Engineer: A lone tyrosine sits among the leucines and charged side chains of a mostly helical site on our target, a tetratricopeptide repeat protein from Pseudomonas.

The target sequence is: MQHWKRTIEQANRCFSLGEWVEARELYLQALALAQVLFERWPDVDEAVAACVISHHNLADLHLSLGQPEESAEYLCAIHQHLLQTMQSKRLTPALREAALRHSSKTYAELLSFISEHGEYPRTHRLLNSSSEHTRSSLQRHSATHSGLFYGAH

The starting minibinder, 72 residues long, is: MGYFTRVLDFLGLSEEQKEVLSDFAEEFDEKLANSPDKDEVLVKFTKYALKFMNGELSAVKEIEKLKEKYVD

Predicted complex (target, then binder):
């Protein structure tokens, strides 16, 4: 959606200029647009990406403001949203598959956040509730992937 | 379930926070179902719900103003 793209680009400009209050208002508007259009966007990867980018940019902004708890809320919210989307029988298979593809990035951002800033109550609850499925997927990949030592999974 | 109520499920609100906003969402779903303003109000509602999630208490007053303007 071009409206979302214009909004996110304007927010990014404000953020780079240190106009934190205006940047936050624009990122919140972008997130709201993406959320409203989530099930209506013609391209499912664009629909999911718009939500992911909006949440992650808000998380980055809150870190710049010294607000890691607020940052964690946005990172958890989008990861949880994608997990719920993957499991929803109401949503189209295409949208569910797009949520699965993007959930690797939202998971990686959560792990990076925890590595740098520590764990917060929301990150703990979310990762425990979904961790069996995620750990099984990661264990399958990480236990076998060395570029020099090829393992089976 | 309507769009306003569904949005609350995806925003990452605590159960206590959802309880505060759920009556608003249900009323908006009921009263705005056929309104030409529904999508505009939904975007504004979502924005204020996100602010409420981050502890901005004035966001509930803004949601009340939306209700007064578009529903009441």
């Amino acid at each position: 959606m071009q409206h979302w793209k214009r909004t996110i680009e304007q927010a990014n400009r404000c953020f780079s200029l240190g106009e934190w209050v205006e940047a936050r208002e624009l990122y919140l508007q972008a997130l709201a647009l993406a959320q409203v259009l989530f099930e209506r966007w013609p391209d499912v990867d664009e629909a999911v990406a718009a939500c992911v980018i909006s949440h992650h940019n808000l998380a980055d902004l809150h870190l710049s403001l010294g607000q890691p708890e607020e940052s964690a809320e946005y990172l958890c919210a989008i990861h949880q949203h994608l997990l719920q989307t993957m499991q929803s029988k109401r949503l189209t298979p295409a949208l569910r598959e797009a949520a699965l593809r993007h959930s690797s990035k939202t998971y990686a951002e959560l792990l990076s956040f925890i590595s740098e800033h520590g764990e917060y109550p929301r990150t703990h609850r979310l990762l425990n509730s979904s961790s069996e499925h995620t750990r099984s997927s990661l264990q399958r990949h990480s236990a076998t992937h060395s570029g020099l030592f090829y393992g089976a999974h | 379930m309507g769009y306003f109520t569904r949005v609350l499920d995806f925003l990452g609100l605590s159960e206590e926070q959802k309880e505060v906003l759920s009556d608003f969402a249900e009323e908006f779903d009921e009263k705005l179902a056929n309104s030409p303003d529904k999508d505009e109000v939904l975007v504004k509602f979502t924005k204020y719900a996100l602010k409420f999630m981050n502890g901005e208490l004035s966001a509930v007053k803004e949601i009340e103003k939306l209700k007064e303007k578009y529903v009441d």

Analyst: Every structure and every change in binding here is computed by a predictive model, and none is measured. The binder meets the target mainly through its first and third helices.

Engineer: What does G12P+L42S do to the starting design?

Analyst: Computed binding goes down sharply. Binder Gly12, in a loop, had a backbone hydrogen bond to target Arg122, and Leu42 in helix 3 rested against target Val36. The model cannot place the variant reliably. Proline may strain the loop and serine may give up a hydrophobic contact, but the effects cannot be separated.

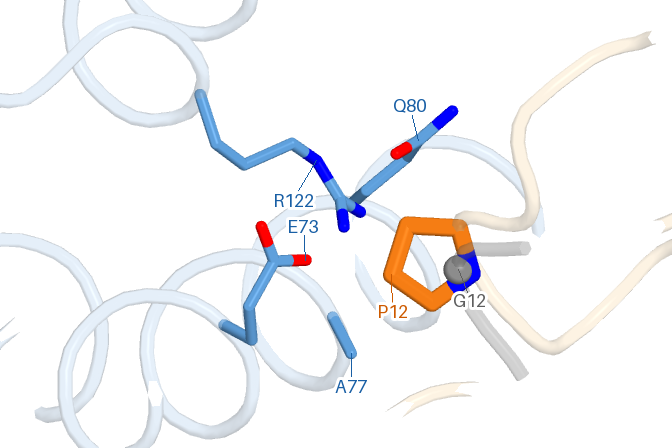
G12P laid onto the earlier pose, with the old residue gray, the new one orange, and target Glu73, Ala77, Gln80 and Arg122 blue. In every panel, a dashed line is a polar contact in that particular model; the text goes by what most predictions agree on, which may be fewer bonds.

Engineer: And F10N, in helix 1?

Analyst: It is strongly favored by the calculation and becomes the running best. Binder Phe10 lay against target His81 and Gln84. Asn10 keeps touching His81 and adds a hydrogen bond to it, which suggests that this polar patch suits a small amide better than a large nonpolar ring.

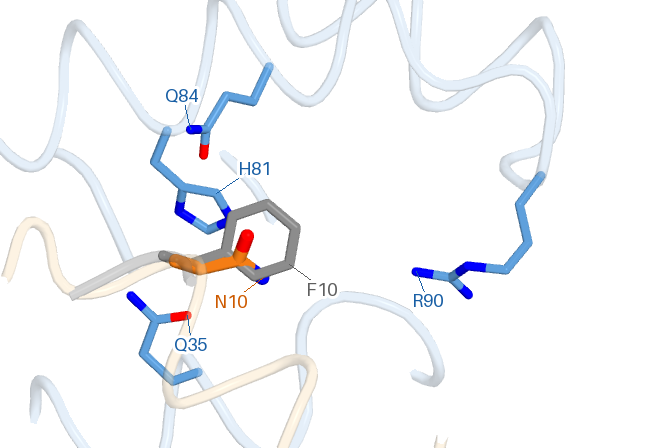
F10N with target Gln35, His81, Gln84 and Arg90.

Engineer: How about L11Q, next door?

Analyst: That variant is much less likely to bind, by the model. Binder Leu11 leaned on target Gln35, and Gln11 hydrogen-bonds to it instead. The new bond probably does not repay the lost nonpolar packing, since both amides must give up water to pair.

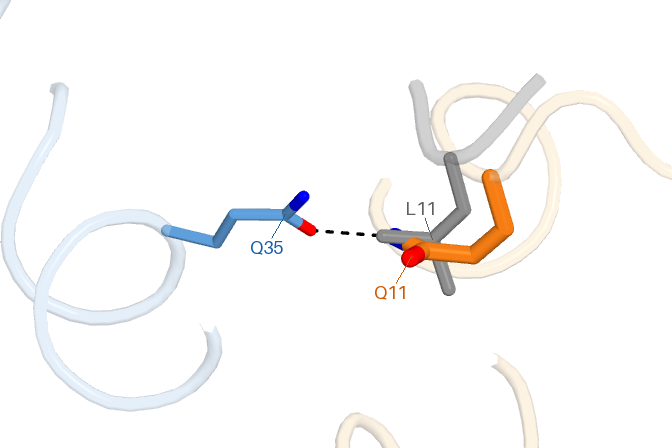
L11Q beside target Gln35.

Engineer: What happens with M53V, in helix 3?

Analyst: Computed binding falls a long way. Binder Met53 reached target Tyr74, the site's tyrosine, while Val53 finds no lasting partner. Binder Leu50 also trades target Leu28 for Ala32, and the Gly12 bond to target Arg122 goes. Short, branched valine seems to lack the reach needed to meet the ring.

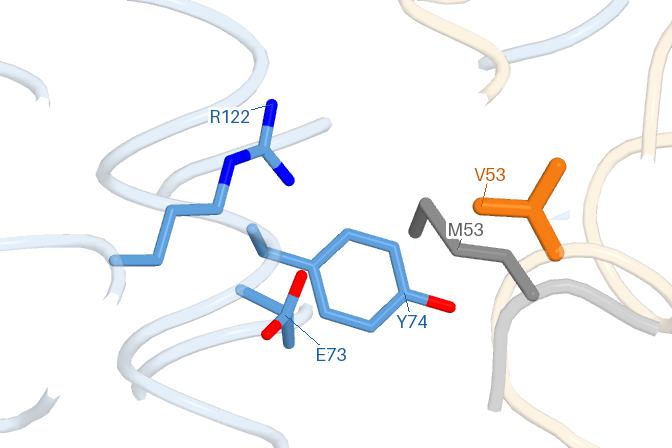
M53V with target Glu73, Tyr74 and Arg122.

Engineer: And Y3F+L50S?

Analyst: It is expected to be a weaker binder. Tyr3 in binder helix 1 hydrogen-bonded to the backbone of target Val36 and touched Val36 and Glu39, while binder Leu50 sat against target Leu28 and Leu31. The variant docks differently, with neither new residue holding a contact. Losing the tyrosine hydroxyl, the leucine's bulk or both could be responsible.

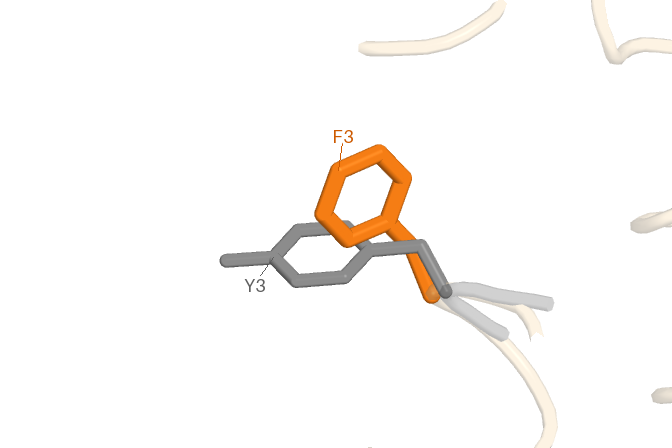
Y3F with the old binder laid onto the new pose and no target residue near enough to draw.

Engineer: What about V7L+V43A?

Analyst: The calculation strongly disfavors it. Binder Val7 in helix 1 only grazed target Gln35, whereas Val43 in helix 3 nestled against target Leu33 and Val36. No dependable arrangement emerges for the variant, so crowding by leucine and a gap left by alanine are only guesses.

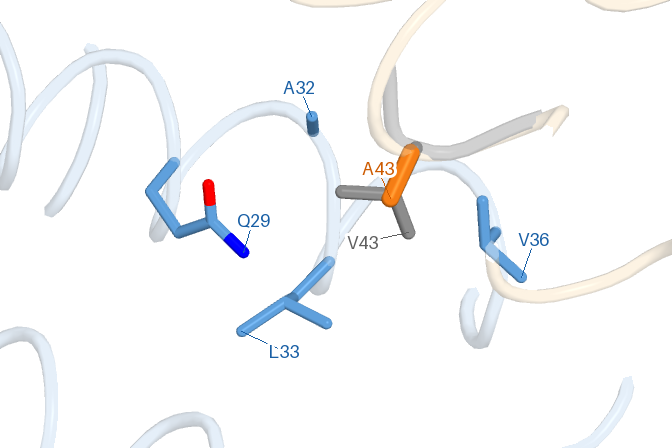
V43A laid onto the earlier pose, with target Gln29, Ala32, Leu33 and Val36.

Engineer: How does K51R+E56K fare?

Analyst: Computed binding drops steeply. Binder Lys51 had a salt bridge to target Glu25 and touched Leu28, and Glu56, in the binder loop after helix 3, paired with target Arg24. Now Arg51 sits near the likewise positive Arg24, and Lys56 has no stable partner. Lost bridges and repulsion are plausible causes, though neither mutation is isolated.

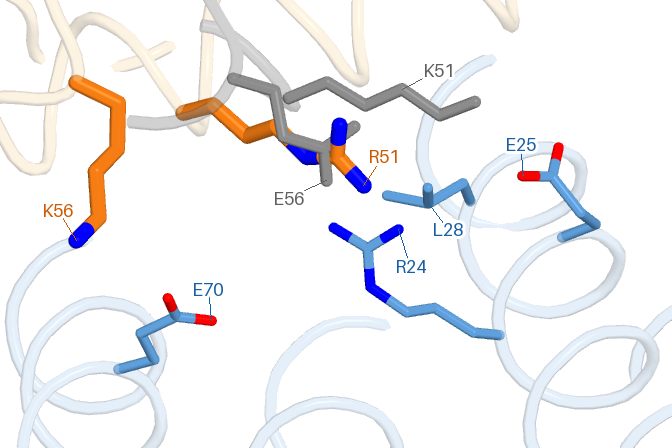
K51R+E56K with target Arg24, Glu25, Leu28 and Glu70.

Engineer: What comes of D9N+N54E?

Analyst: Computed binding goes up, and both mutations join F10N in the running best. Binder position 9 just brushes target Gln84 either way. Asn54 in helix 3 touched and hydrogen-bonded to target Tyr74. Glu54 does the same, while also forming a salt bridge to target Arg24 and meeting His62 with a hydrogen bond. The longer, negative side chain is the likelier source of the gain, although the two changes come together.

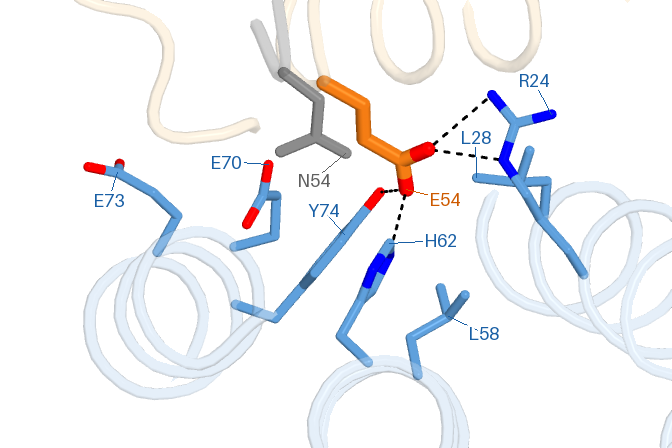
N54E among target residues including Arg24, His62 and Tyr74.

Engineer: And M1S+K47V?

Analyst: This design is more likely to bind, by the model, so both are carried forward. Binder residue 1 has no lasting contact in either form. Lys47 in helix 3 bridged to target Glu25 and touched Leu28, whereas Val47 gives up the bridge and lies against Leu28 and Gln29. Binder Tyr3 also loses target Glu39, and binder Val43 loses target Leu33. Compact nonpolar packing may be worth more here than an exposed ion pair, but a contribution from M1S cannot be excluded.

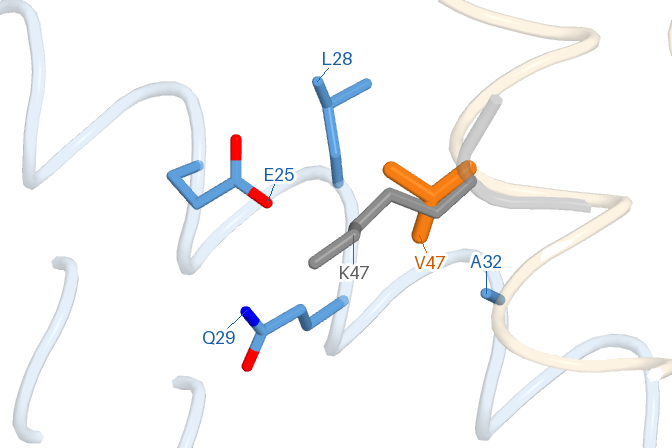
K47V with target Glu25, Leu28, Gln29 and Ala32.

Engineer: What does V47S do at that same position?

Analyst: It is disfavored by the calculation, so valine stays. Binder Ser47 only skims target Leu28, Gln29 and Ala32, where valine fitted against the first two. This single mutation supports the idea that the position benefits from nonpolar bulk.

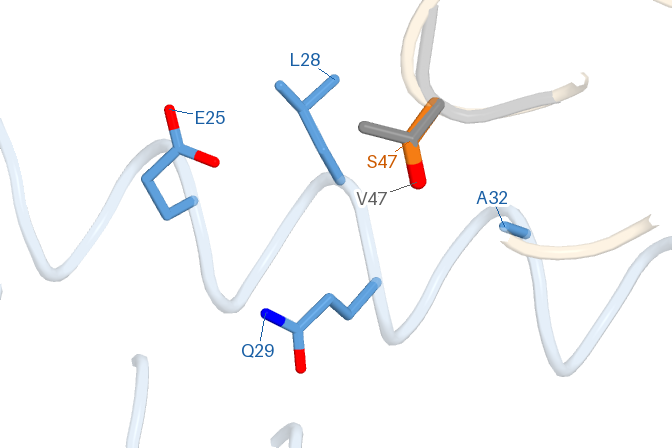
V47S with target Glu25, Leu28, Gln29 and Ala32.

Engineer: How about V43T+L50R?

Analyst: The model expects a far weaker binder. In the running best, Val43 covers target Ala32 and Val36, and Leu50 covers target Leu28 and Leu31. The variant adopts another pose, in which neither replacement stays in touch. This hydrophobic stripe appears to be a poor home for polar or charged groups, which fits the earlier trial containing L50S.

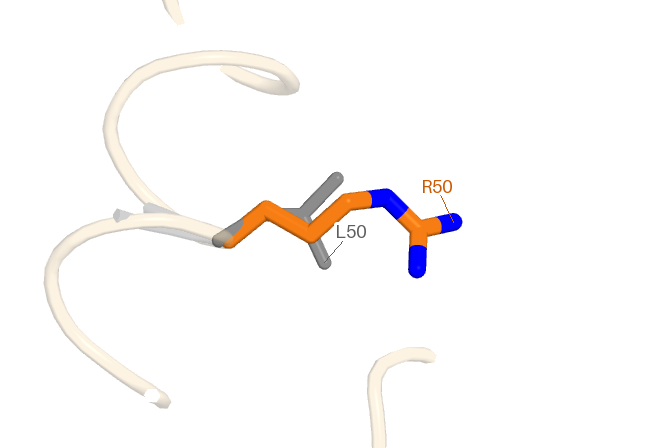
L50R with the old binder laid onto the new pose and no target residue within drawing range.

Engineer: And R6P+E56L?

Analyst: Computed binding is greatly reduced. Binder Arg6 formed a salt bridge to target Glu39 and lay against Arg90 despite their shared charge, while binder Glu56 bridged to target Arg24. Neither replacement keeps a partner, and the pose shifts. Binder Leu11 and Lys51 stop resting on target Gln35 and Arg24, while binder Val43, Met53 and Leu57 pick up target Leu33, Glu73 and Glu70, respectively. Proline lacks a backbone hydrogen-bond donor and may distort helix 1, but its share is not isolated.

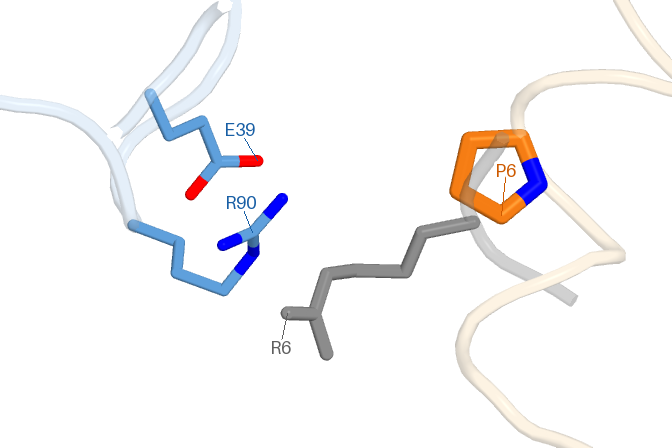
R6P with target Glu39 and Arg90.

Engineer: What is the result for Y3K+E54R?

Analyst: It is less likely to bind, by the model. Binder Lys3 loses tyrosine's hold on target Val36 and sits near the positive Arg40. Binder Arg54 still touches target Tyr74, but exchanges the bonds to Arg24, His62 and Tyr74 for salt bridges to Glu70 and Glu73. As the pose slides, binder Val7 and Leu50 gain target Val36 and Ala32. However, binder Arg6 and Asp39 lose their bridges to target Glu39 and Arg40, and Asn10 comes off target His81. The new ion pairs apparently do not make up for all that.

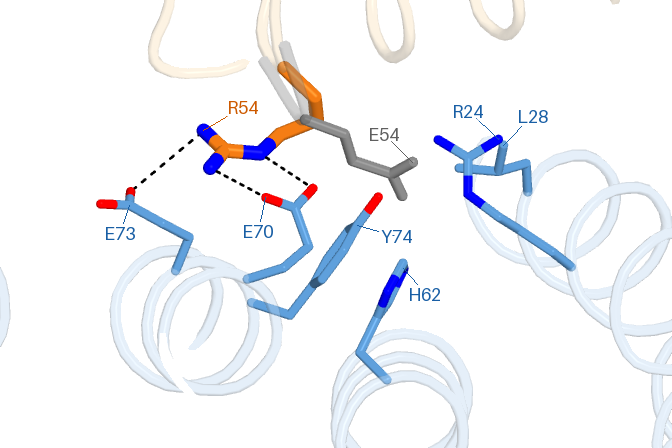
E54R among target residues including Arg24, Glu70, Glu73 and Tyr74.

Engineer: And Y3G+E54Y, at the same positions?

Analyst: That pair is heavily disfavored by the calculation. Binder Gly3 has no side chain to reach target Val36. Binder Tyr54 leans on target Glu73 and Tyr74 without glutamate's polar bonds. Binder Met53 also leaves Tyr74, and Lys51 moves away from target Arg24. A ring seems a poor substitute for the carboxylate, though glycine could also loosen helix 1.

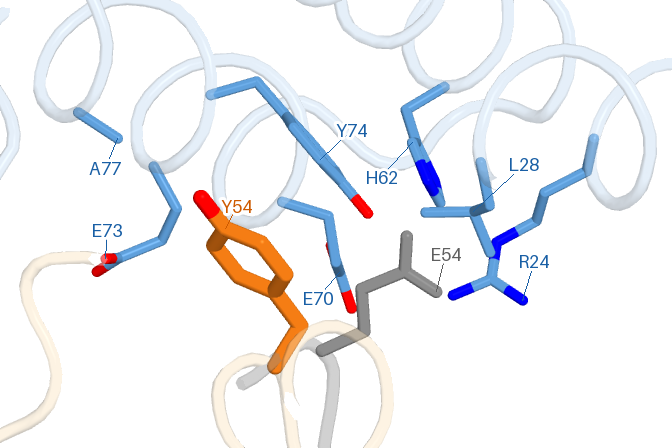
E54Y among target residues including Arg24, His62, Glu73 and Tyr74.

Engineer: How does R6Y+L11Q compare with the running best?

Analyst: Computed binding goes down. Binder Tyr6 forfeits arginine's contacts with target Glu39 and Arg90 and only grazes His81. Binder Gln11 again swaps packing for a hydrogen bond to target Gln35. Since L11Q was costly alone, this trial says little about the tyrosine itself.

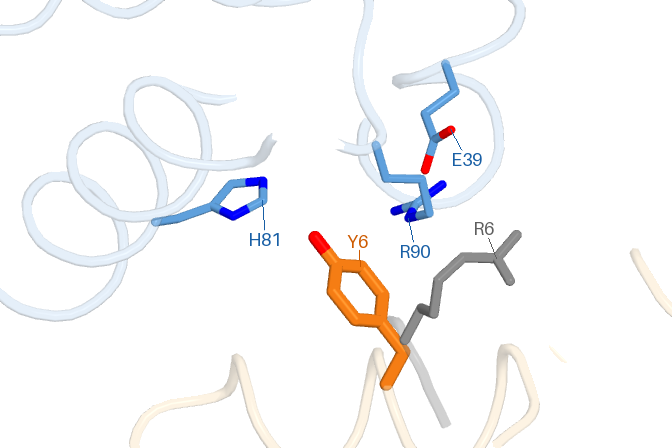
R6Y with target Glu39, His81 and Arg90.

Engineer: What about R6E+V43W?

Analyst: A weaker binder is expected. Binder Glu6 gains a salt bridge to target Arg90 but now faces the negative Glu39. Binder Trp43 spreads over target Gln29, Ala32 and Leu33 and hydrogen-bonds to the Gln29 backbone, giving up Val36. Binder Lys51 also stops resting on target Arg24. Repulsion or the ring's bulk may outweigh the additions, but the contacts do not settle which.

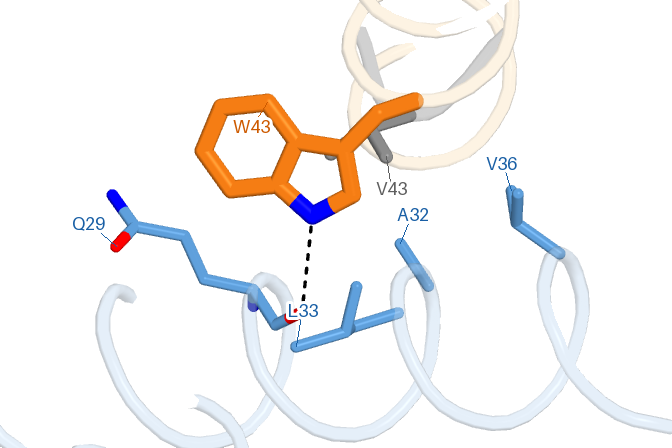
V43W with target Gln29, Ala32, Leu33 and Val36.

Engineer: And E56D?

Analyst: Computed binding is essentially unchanged, and the running best keeps Glu56. The shorter Asp56 loses the salt bridge to target Arg24, so that bridge seems to contribute little. Its loss alone therefore probably does not explain the trials containing E56K and E56L, although negative charge nearby might still matter.

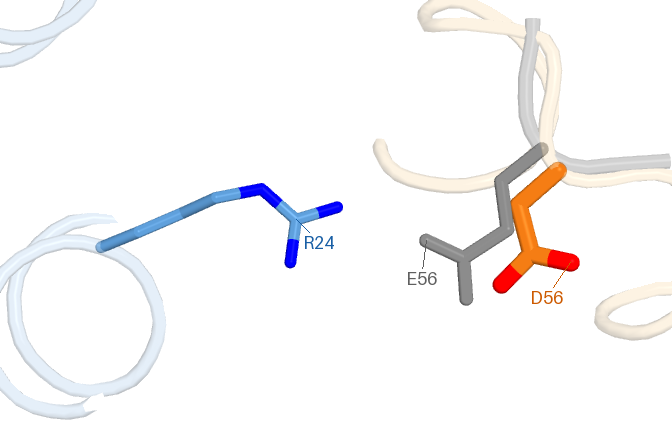
E56D with target Arg24.

Engineer: Which design comes out best overall?

Analyst: The one carrying M1S+D9N+F10N+K47V+N54E. It is expected to be a much stronger binder than the start, and its interface is confidently predicted.

Its sequence is: SGYFTRVLNNLGLSEEQKEVLSDFAEEFDEKLANSPDKDEVLVKFTVYALKFMEGELSAVKEIEKLKEKYVD

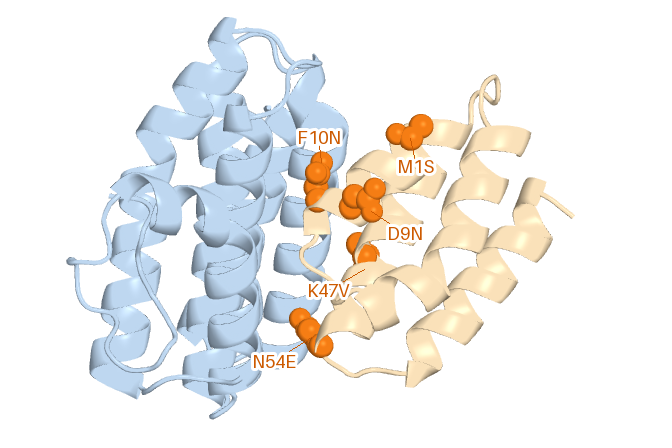
The whole final complex, with the target pale blue, the binder pale orange and the side chains that differ from the start as orange spheres.

Engineer: So what does this target want from a binder?

Analyst: The predictions favor a largely nonpolar face on helix 3, with binder Leu42, Val43, Thr46, Val47 and Leu50 covering the target stripe from Leu28 to Val36. At one end, they favor a long Met53 against target Tyr74 and an acidic Glu54 linking target Arg24, His62 and Tyr74. Salt bridges from binder Asp39 to target Arg40 and from binder Lys51 to target Glu25 flank the stripe, while position 56 accepts either acid.

On helix 1, they favor Leu11 against target Gln35 and a small polar Asn10 against target His81, although that hydrogen bond does not persist in the final model. Tyr3 at target Val36 and Arg6 at target Glu39 look worth keeping, but the evidence comes only from paired mutations, as it does for positions 42, 43, 50, 51 and 54.

The predictions argue against shortening Met53, putting polar groups in place of Leu11 or the helix 3 leucines and valines, adding positive charge near target Arg24, and placing proline or glycine in helix 1. A new hydrogen bond or salt bridge is best judged by the packing and other bonds it displaces.